The target was a bacterial catechol 2,3-dioxygenase or other lactoylglutathione lyase family enzyme.

Target sequence: MSDLGFTHIALAVSDVDASISFYAKYAQMTVVHHRIDQATQSDVAWISDLTRPFVIVLIKAAKVEGALLPQSHLGVAYQNRGEIDRLCNEARTEGILLAGPNDWGHPVGYWAFIRDPDGHTLEISYGQEINFTVEQARDAINRVS

Starting binder: DPPFTDDMSDQEMWDRFIELANEISEASQAKGPDNEEARALAKEQGKRLMSRRFAALERLAAQ

The two are predicted to dock like this:
């Protein structure tokens, strides 16, 4: 199957292995590709949660500029409030919990912000119902046609 | 009393938003996880905070 649509976002990181560990813990990501790029000699990893054909590309940079600050963030969903509470407790213990947990109800949900090793922001959440919202929009478009 | 002032940059408004969101969370958690009145209040406060930030951003953009 050829690729189609939104397949990746790239993040500059100072230590690819540290970032792999962070996203494995807080976003359930698995390494699906890892190389040293021959042209640039840069450490590059692709990580995915395997829920769809989408990866985060982690690219080693000597200095990370333009980290995803909380206004720009990655978002991952969990199945219940308990998972959010557990991860927030771990993040708080590690000193990387930026916000939350906050229960603001649909469509915002039960959410928190966690800081990755380079200052990129990860949102973890329950109850945003993204899949339902996208399905409703697609159904509405199909009815017009 | 307004959480966002006209002299704030976009980043300052965002930082203040996060600070206030954490205050809402801490107040709700202090009442315990099973306190439905505290959770309902926190939801209302959060939605109101988002609305105030949006209004402040619209005023900034209109200049």
């Amino acid at each position: 199957m050829s690729d189609l649509g939104f397949t990746h976002i790239a993040l500059a990181v100072s230590d690819v292995d540290a970032s792999i560990s962070f996203y494995a813990k807080y976003a359930q990501m698995t390494v699906v590709h890892h190389r040293i790029d021959q042209a640039t000699q840069s450490d590059v990893a692709w990580i995915s949660d395997l829920t769809r054909p989408f990866v985060i590309v982690l690219i080693k940079a000597a200095k990370v500029e333009g980290a995803l600050l909380p206004q720009s963030h990655l978002g991952v969903a969990y199945q219940n409030r308990g998972e959010i509470d557990r991860l927030c407790n771990e993040a708080r213990t590690e000193g990387i919990l930026l916000a939350g947990p906050n229960d603001w109800g649909h469509p915002v949900g039960y959410w928190a912000f966690i800081r990755d090793p380079d200052g990129h922001t990860l949102e973890i959440s329950y109850g945003q119902e993204i899949n339902f919202t996208v399905e409703q929009a697609r159904d509405a478009i199909n009815r017009v046609s | 009393d307004p959480p966002f002032t006209d002299d704030m940059s976009d980043q300052e408004m965002w930082d203040r938003f996060i600070e206030l969101a954490n205050e809402i969370s801490e107040a709700s958690q202090a009442k315990g996880p099973d306190n439905e009145e505290a959770r309902a209040l926190a939801k209302e406060q959060g939605k109101r905070l988002m609305s105030r930030r949006f209004a402040a951003l619209e005023r900034l953009a209109a200049q």

Every structure and binding outcome here was predicted, and none was measured.

The first candidate was W14Q/A21E, in the binder's first helix. W14 had rested against target P70, Q71 and F113, and A21 against target W104 and W111. After these edits, predicted affinity was lower. No reliable pose emerged. Losing a broad ring and putting a carboxylate beside two tryptophans could each have been costly.

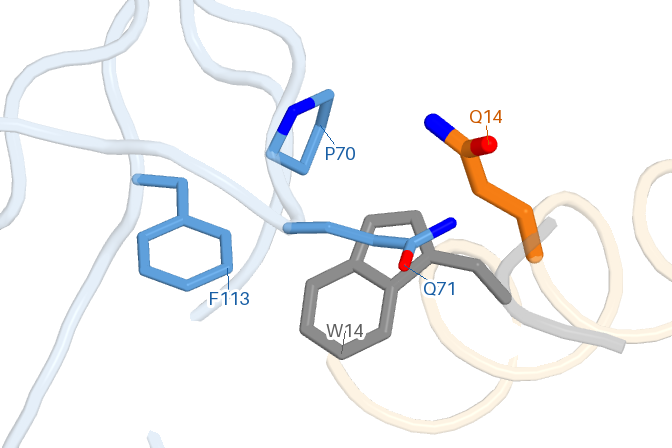
W14Q overlaid on the earlier pose near target P70, Q71 and F113, with the old side chain gray, the new one orange and target residues blue. These views use one predicted model apiece and draw its polar contacts as dashes; the description keeps to bonds found in a majority of the models.

F17H/R39N changed a first-helix ring that lay against target W104 and a second-helix arginine close to the like charge of target R81. The computed call on binding was unfavorable. The binder could not be placed with confidence, so any relief of repulsion may have been outweighed by a more polar neighbor for W104.

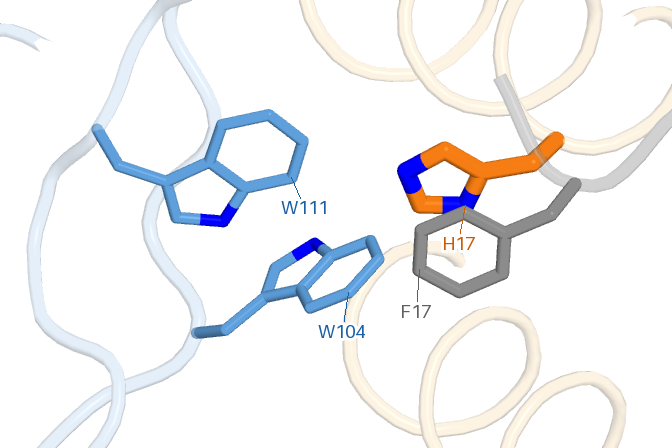
F17H overlaid on the earlier pose, with target W104 and W111.

D10E/R39I paired an edit at D10, which grazed target Q71, with another replacement of the arginine near target R81. Modelled binding worsened, and the pose was uncertain. Both candidates lacking R39 had now lost ground, hinting that it was useful, though neither isolated it.

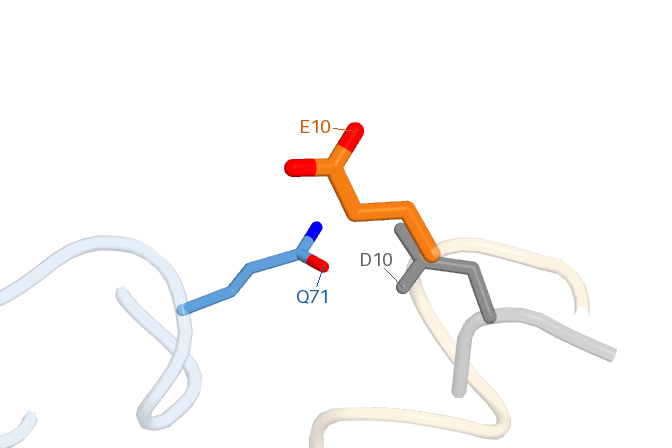
D10E beside target Q71.

A21Y replaced the methyl group tucked against target W104 and W111. Predicted affinity fell, and there was no dependable pose. A tyrosine ring probably needed more room than this site offered.

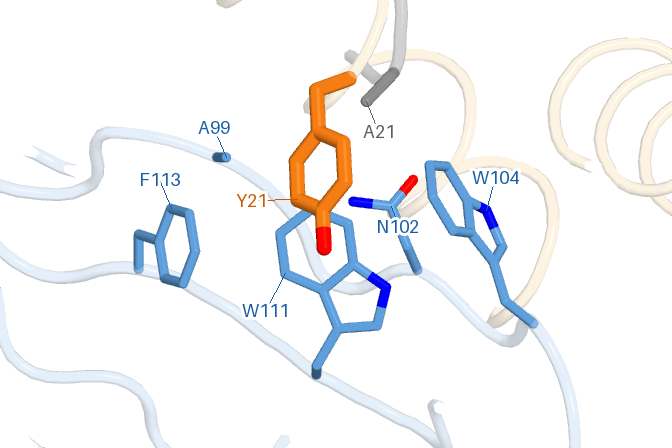
A21Y overlaid on the earlier pose, with target A99, N102, W104, W111 and F113.

A21P/Q29T changed that same alanine and a first-helix glutamine that brushed target R92, G100 and P101. The predicted effect on binding was unfavorable, with no convincing placement. Proline lacks the amide hydrogen a helix needs and may have distorted the binding face, although the threonine could also have contributed.

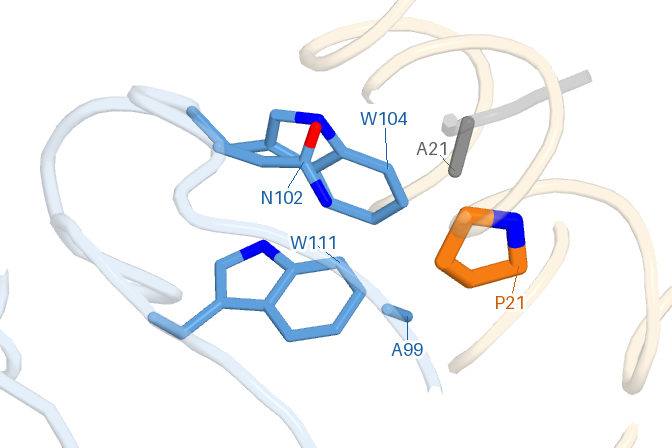
A21P among target A99, N102, W104 and W111.

F17L/K47L altered two neighbors of target W104: F17 sat against it, while K47, in the second helix, only skimmed it. Computed binding weakened. The pose was unresolved, but leucine may have been a poor substitute for a flat aromatic face. The starting binder remained the working design.

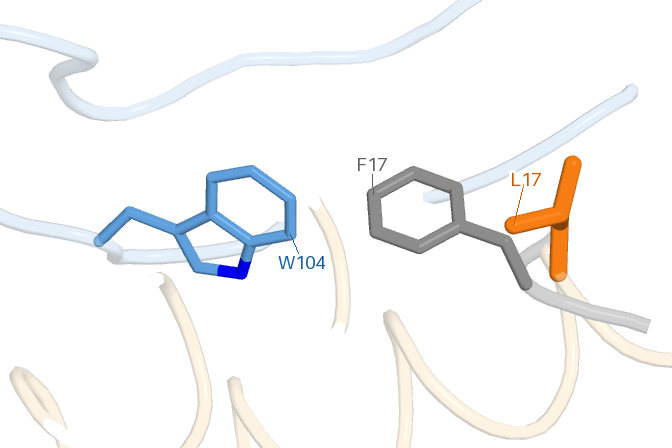
F17L beside target W104.

M13I/S28H changed two first-helix residues with no consistent target contact. After these edits, predicted affinity was much higher. I13 still made no steady contact, while H28 just reached target D103. Binder R39 now packed against D103 and formed a salt bridge with it, K43 gave up its packing there, and I18 gained target P70. A better-seated binder could explain the gain, but neither edit could be credited alone. This became the working design.

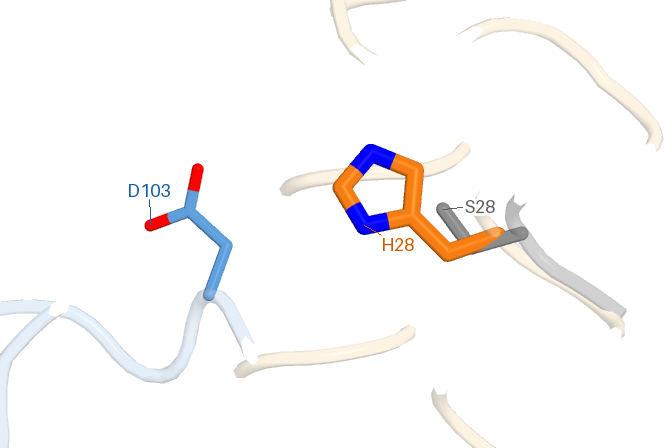
S28H beside target D103.

W14L/I24Q removed the ring covering target P70 and Q71 and a first-helix isoleucine that lightly touched target W104. The computed call was strongly unfavorable, and no trustworthy pose remained. Leucine, like glutamine before it, offers less surface than tryptophan to lay over a proline, though the polar residue at 24 could have mattered as much.

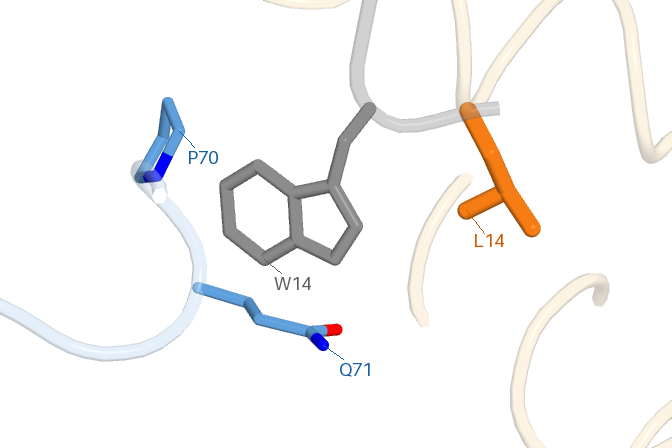
W14L overlaid on the earlier pose, with target P70 and Q71.

A21S added a hydroxyl to the small side chain facing target W104 and W111. Modelled binding worsened. Serine kept both contacts, while binder W14 picked up target F113 and I18 lost P70. It evidently fitted, but may have paid for burying a hydroxyl without a good partner.

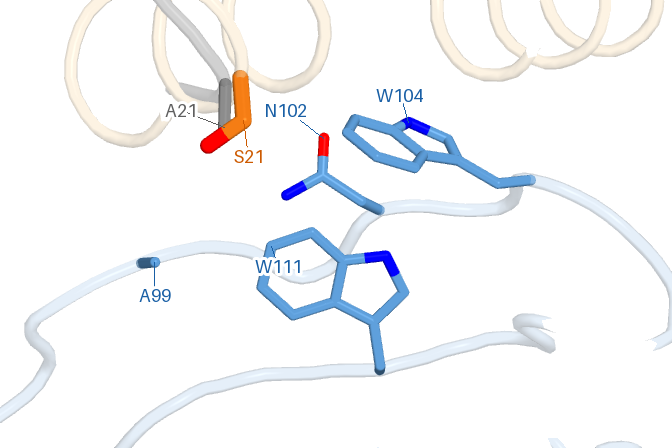
A21S among target A99, N102, W104 and W111.

I24V took one carbon from a side chain at the fringe of target W104. Predicted affinity dropped sharply. Valine still grazed W104, but binder K43 shifted from target G105 toward D103 and the like charge of R81, and W14 gained F113 as I18 lost P70. The direct contact hardly explained so large a loss; I24 may have helped hold the binder's helices in register.

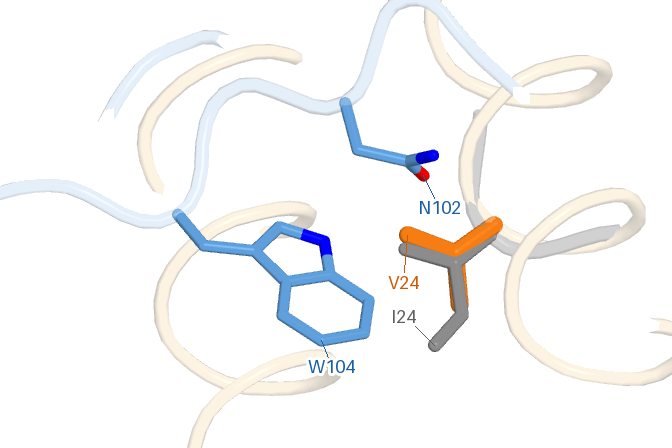
I24V near target N102 and W104.

Q29M replaced the glutamine that skimmed target P101. Its computed effect on binding was favorable. Methionine packed against target Y110, and D34, in the binder's connecting loop, formed a salt bridge with target R81, although R39 lost its packing on D103. A flexible nonpolar chain probably suited the tyrosine ring better than an amide. The edit was carried into the working design.

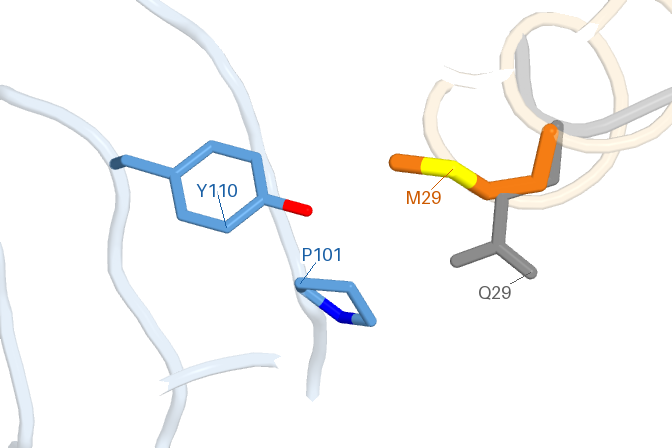
Q29M with target P101 and Y110.

L49V shortened a second-helix residue with only a glancing contact to target W104. Modelled binding held about level. Valine made no steady contact; binder M29 moved from target Y110 to P101, R39 packed against R81, and W14 gained F113 while I18 lost P70. The leucine's contact seemed dispensable, but the edit was not kept.

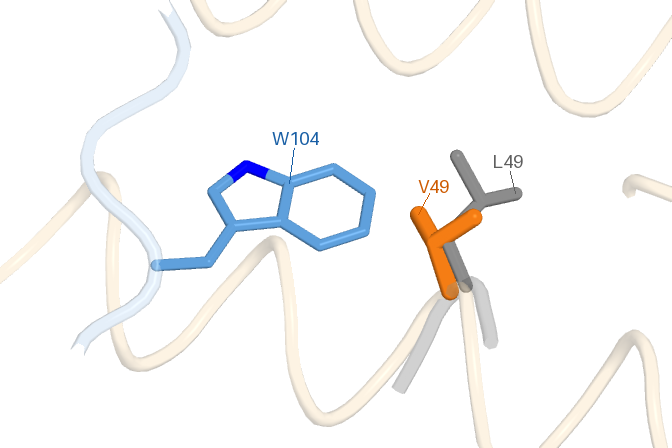
L49V near target W104.

M29Y/M50A changed the methionine on target Y110 and another, in the second helix, that covered target W104 and V108. Predicted affinity was much lower. Y29 hydrogen-bonded to target D85 and Y110 and packed on P101, but A50 scarcely reached W104. Binder F17 gained target W111 and R39 regained packing on D103, while the I18–P70, H28–D103 and D34–R81 binder–target contacts disappeared. The new hydrogen bonds perhaps could not repay the lost nonpolar cover, though tyrosine may itself have displaced the binder.

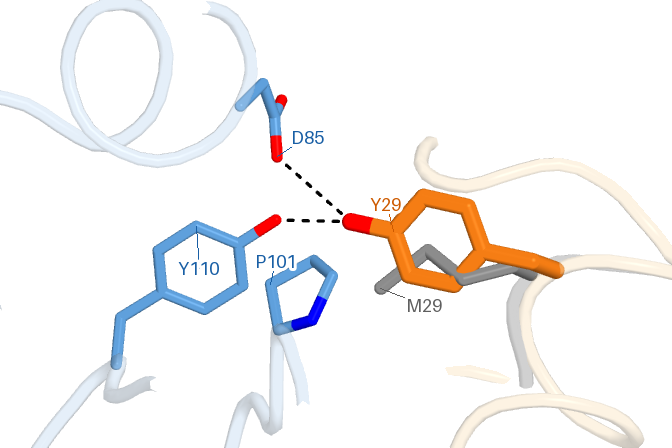
M29Y with target D85, P101 and Y110.

A42N/G46L enlarged two small second-helix residues, both just touching target W104, with A42 also brushing D103. The computed call was strongly unfavorable. With no credible pose, the cause was uncertain, but these positions may have needed to stay small to leave room for W104.

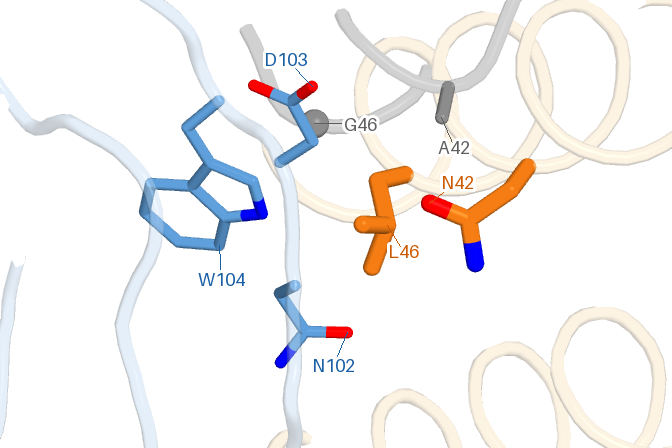
G46L and A42N with target N102, D103 and W104.

A42P changed only the alanine at the edge of target D103 and W104. Modelled binding worsened greatly, and the complex had no well-defined arrangement. Proline probably disrupted the second helix where it passed these residues.

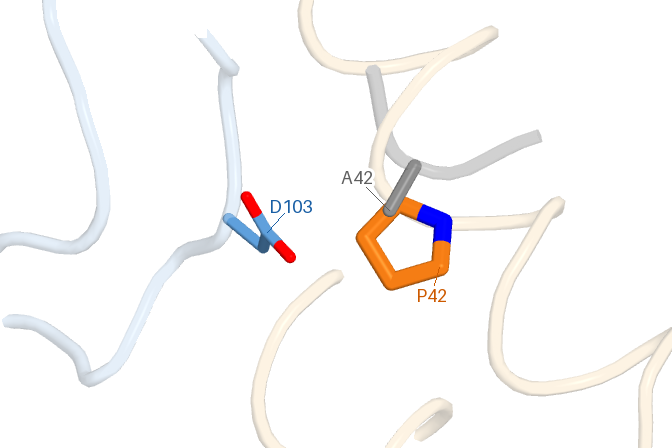
A42P near target D103.

A21S/F54D revisited the alanine against target W104 and W111 and changed a second-helix phenylalanine with no consistent target contact. Predicted affinity rose. S21 kept both tryptophan contacts and gained a backbone hydrogen bond with target N102, while D54 made no steady contact. Serine alone had been unfavorable before M29 was present, so the difference could have come from F54D, the changed background or the combination. Both edits joined the working design.

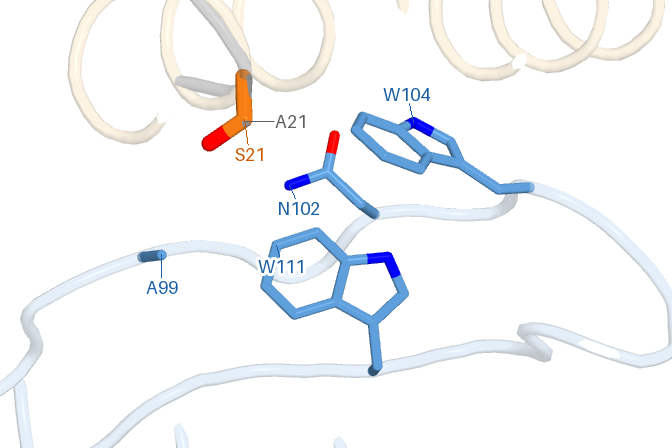
A21S with target A99, N102, W104 and W111.

S9T/K43H changed a loop serine without a steady target contact and the lysine lying along target D103, W104 and G105. The computed call was roughly neutral. T9 stayed clear, while H43 packed on W104 and G105 and hydrogen-bonded to the W104 backbone. Binder R39 gained packing on D103, but the S21 bond to target N102 and the D34 bridge to target R81 were lost. Gains and losses apparently balanced, and the working design stood.

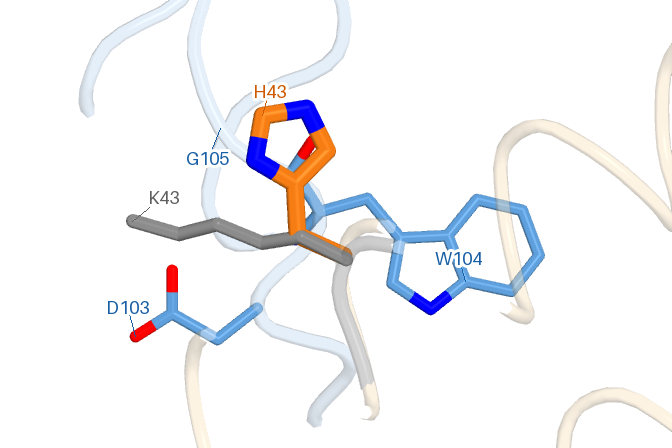
K43H with target D103, W104 and G105.

I24V/A42G trimmed two marginal contacts, I24 at target N102 and W104, and A42 at target D103 and W104. Modelled binding was far weaker. V24 had no steady contact, G42 only grazed W104, and binder M29 gained target P101. I24V had been very costly alone and might have accounted for this, though glycine could also have loosened the helix.

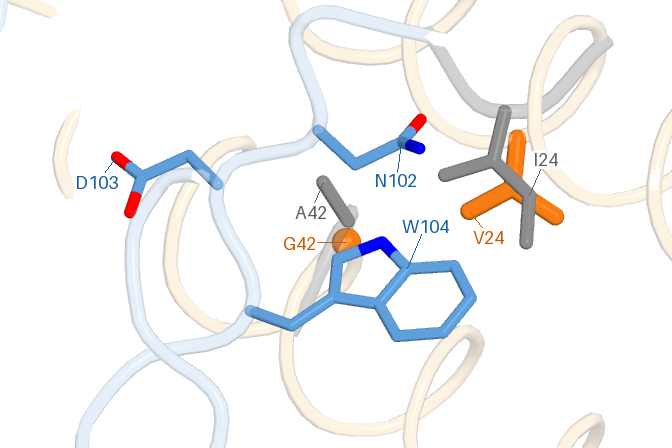
A42G and I24V with target N102, D103 and W104.

The best design carried M13I/A21S/S28H/Q29M/F54D. It had a confidently modelled interface and was predicted to bind far better than the starting binder.

Final binder: DPPFTDDMSDQEIWDRFIELSNEISEAHMAKGPDNEEARALAKEQGKRLMSRRDAALERLAAQ

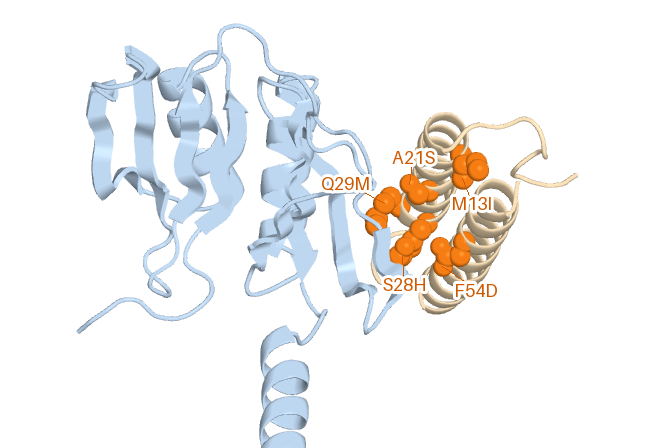
The final complex, with the target pale blue, the binder pale orange and side chains differing from the start as orange spheres.

The predictions favored a binder that enclosed target W104 with aromatic F17, the long chains of K43 and M50, and a small residue at 21 that also met W111. Alanine or serine fitted there, with serine favored only in the later design alongside F54D. Next to this, binder W14 laid a broad ring over target P70 and Q71, and I18 supplied nonpolar packing against P70, L98, A99 and F113. Binder N22 and S25, never edited, offered short polar groups to the target backbone at L98, G100 and P101, and Q11 hydrogen-bonded to Q71.

At the rim, the models favored flexible, nonpolar M29 against target Y110. They placed binder H28 on target D103, with R39 bridging to that aspartate and D34 to target R81. Positions 43 and 49 appeared to allow some change. The predictions argued against bulk or charge at 21, larger residues at 42 and 46, proline within the helices, and trimming W14, F17 or M50, although much of that evidence came from paired edits. They were clearest about keeping I24, where one lost carbon was very costly despite its slight contact with the target.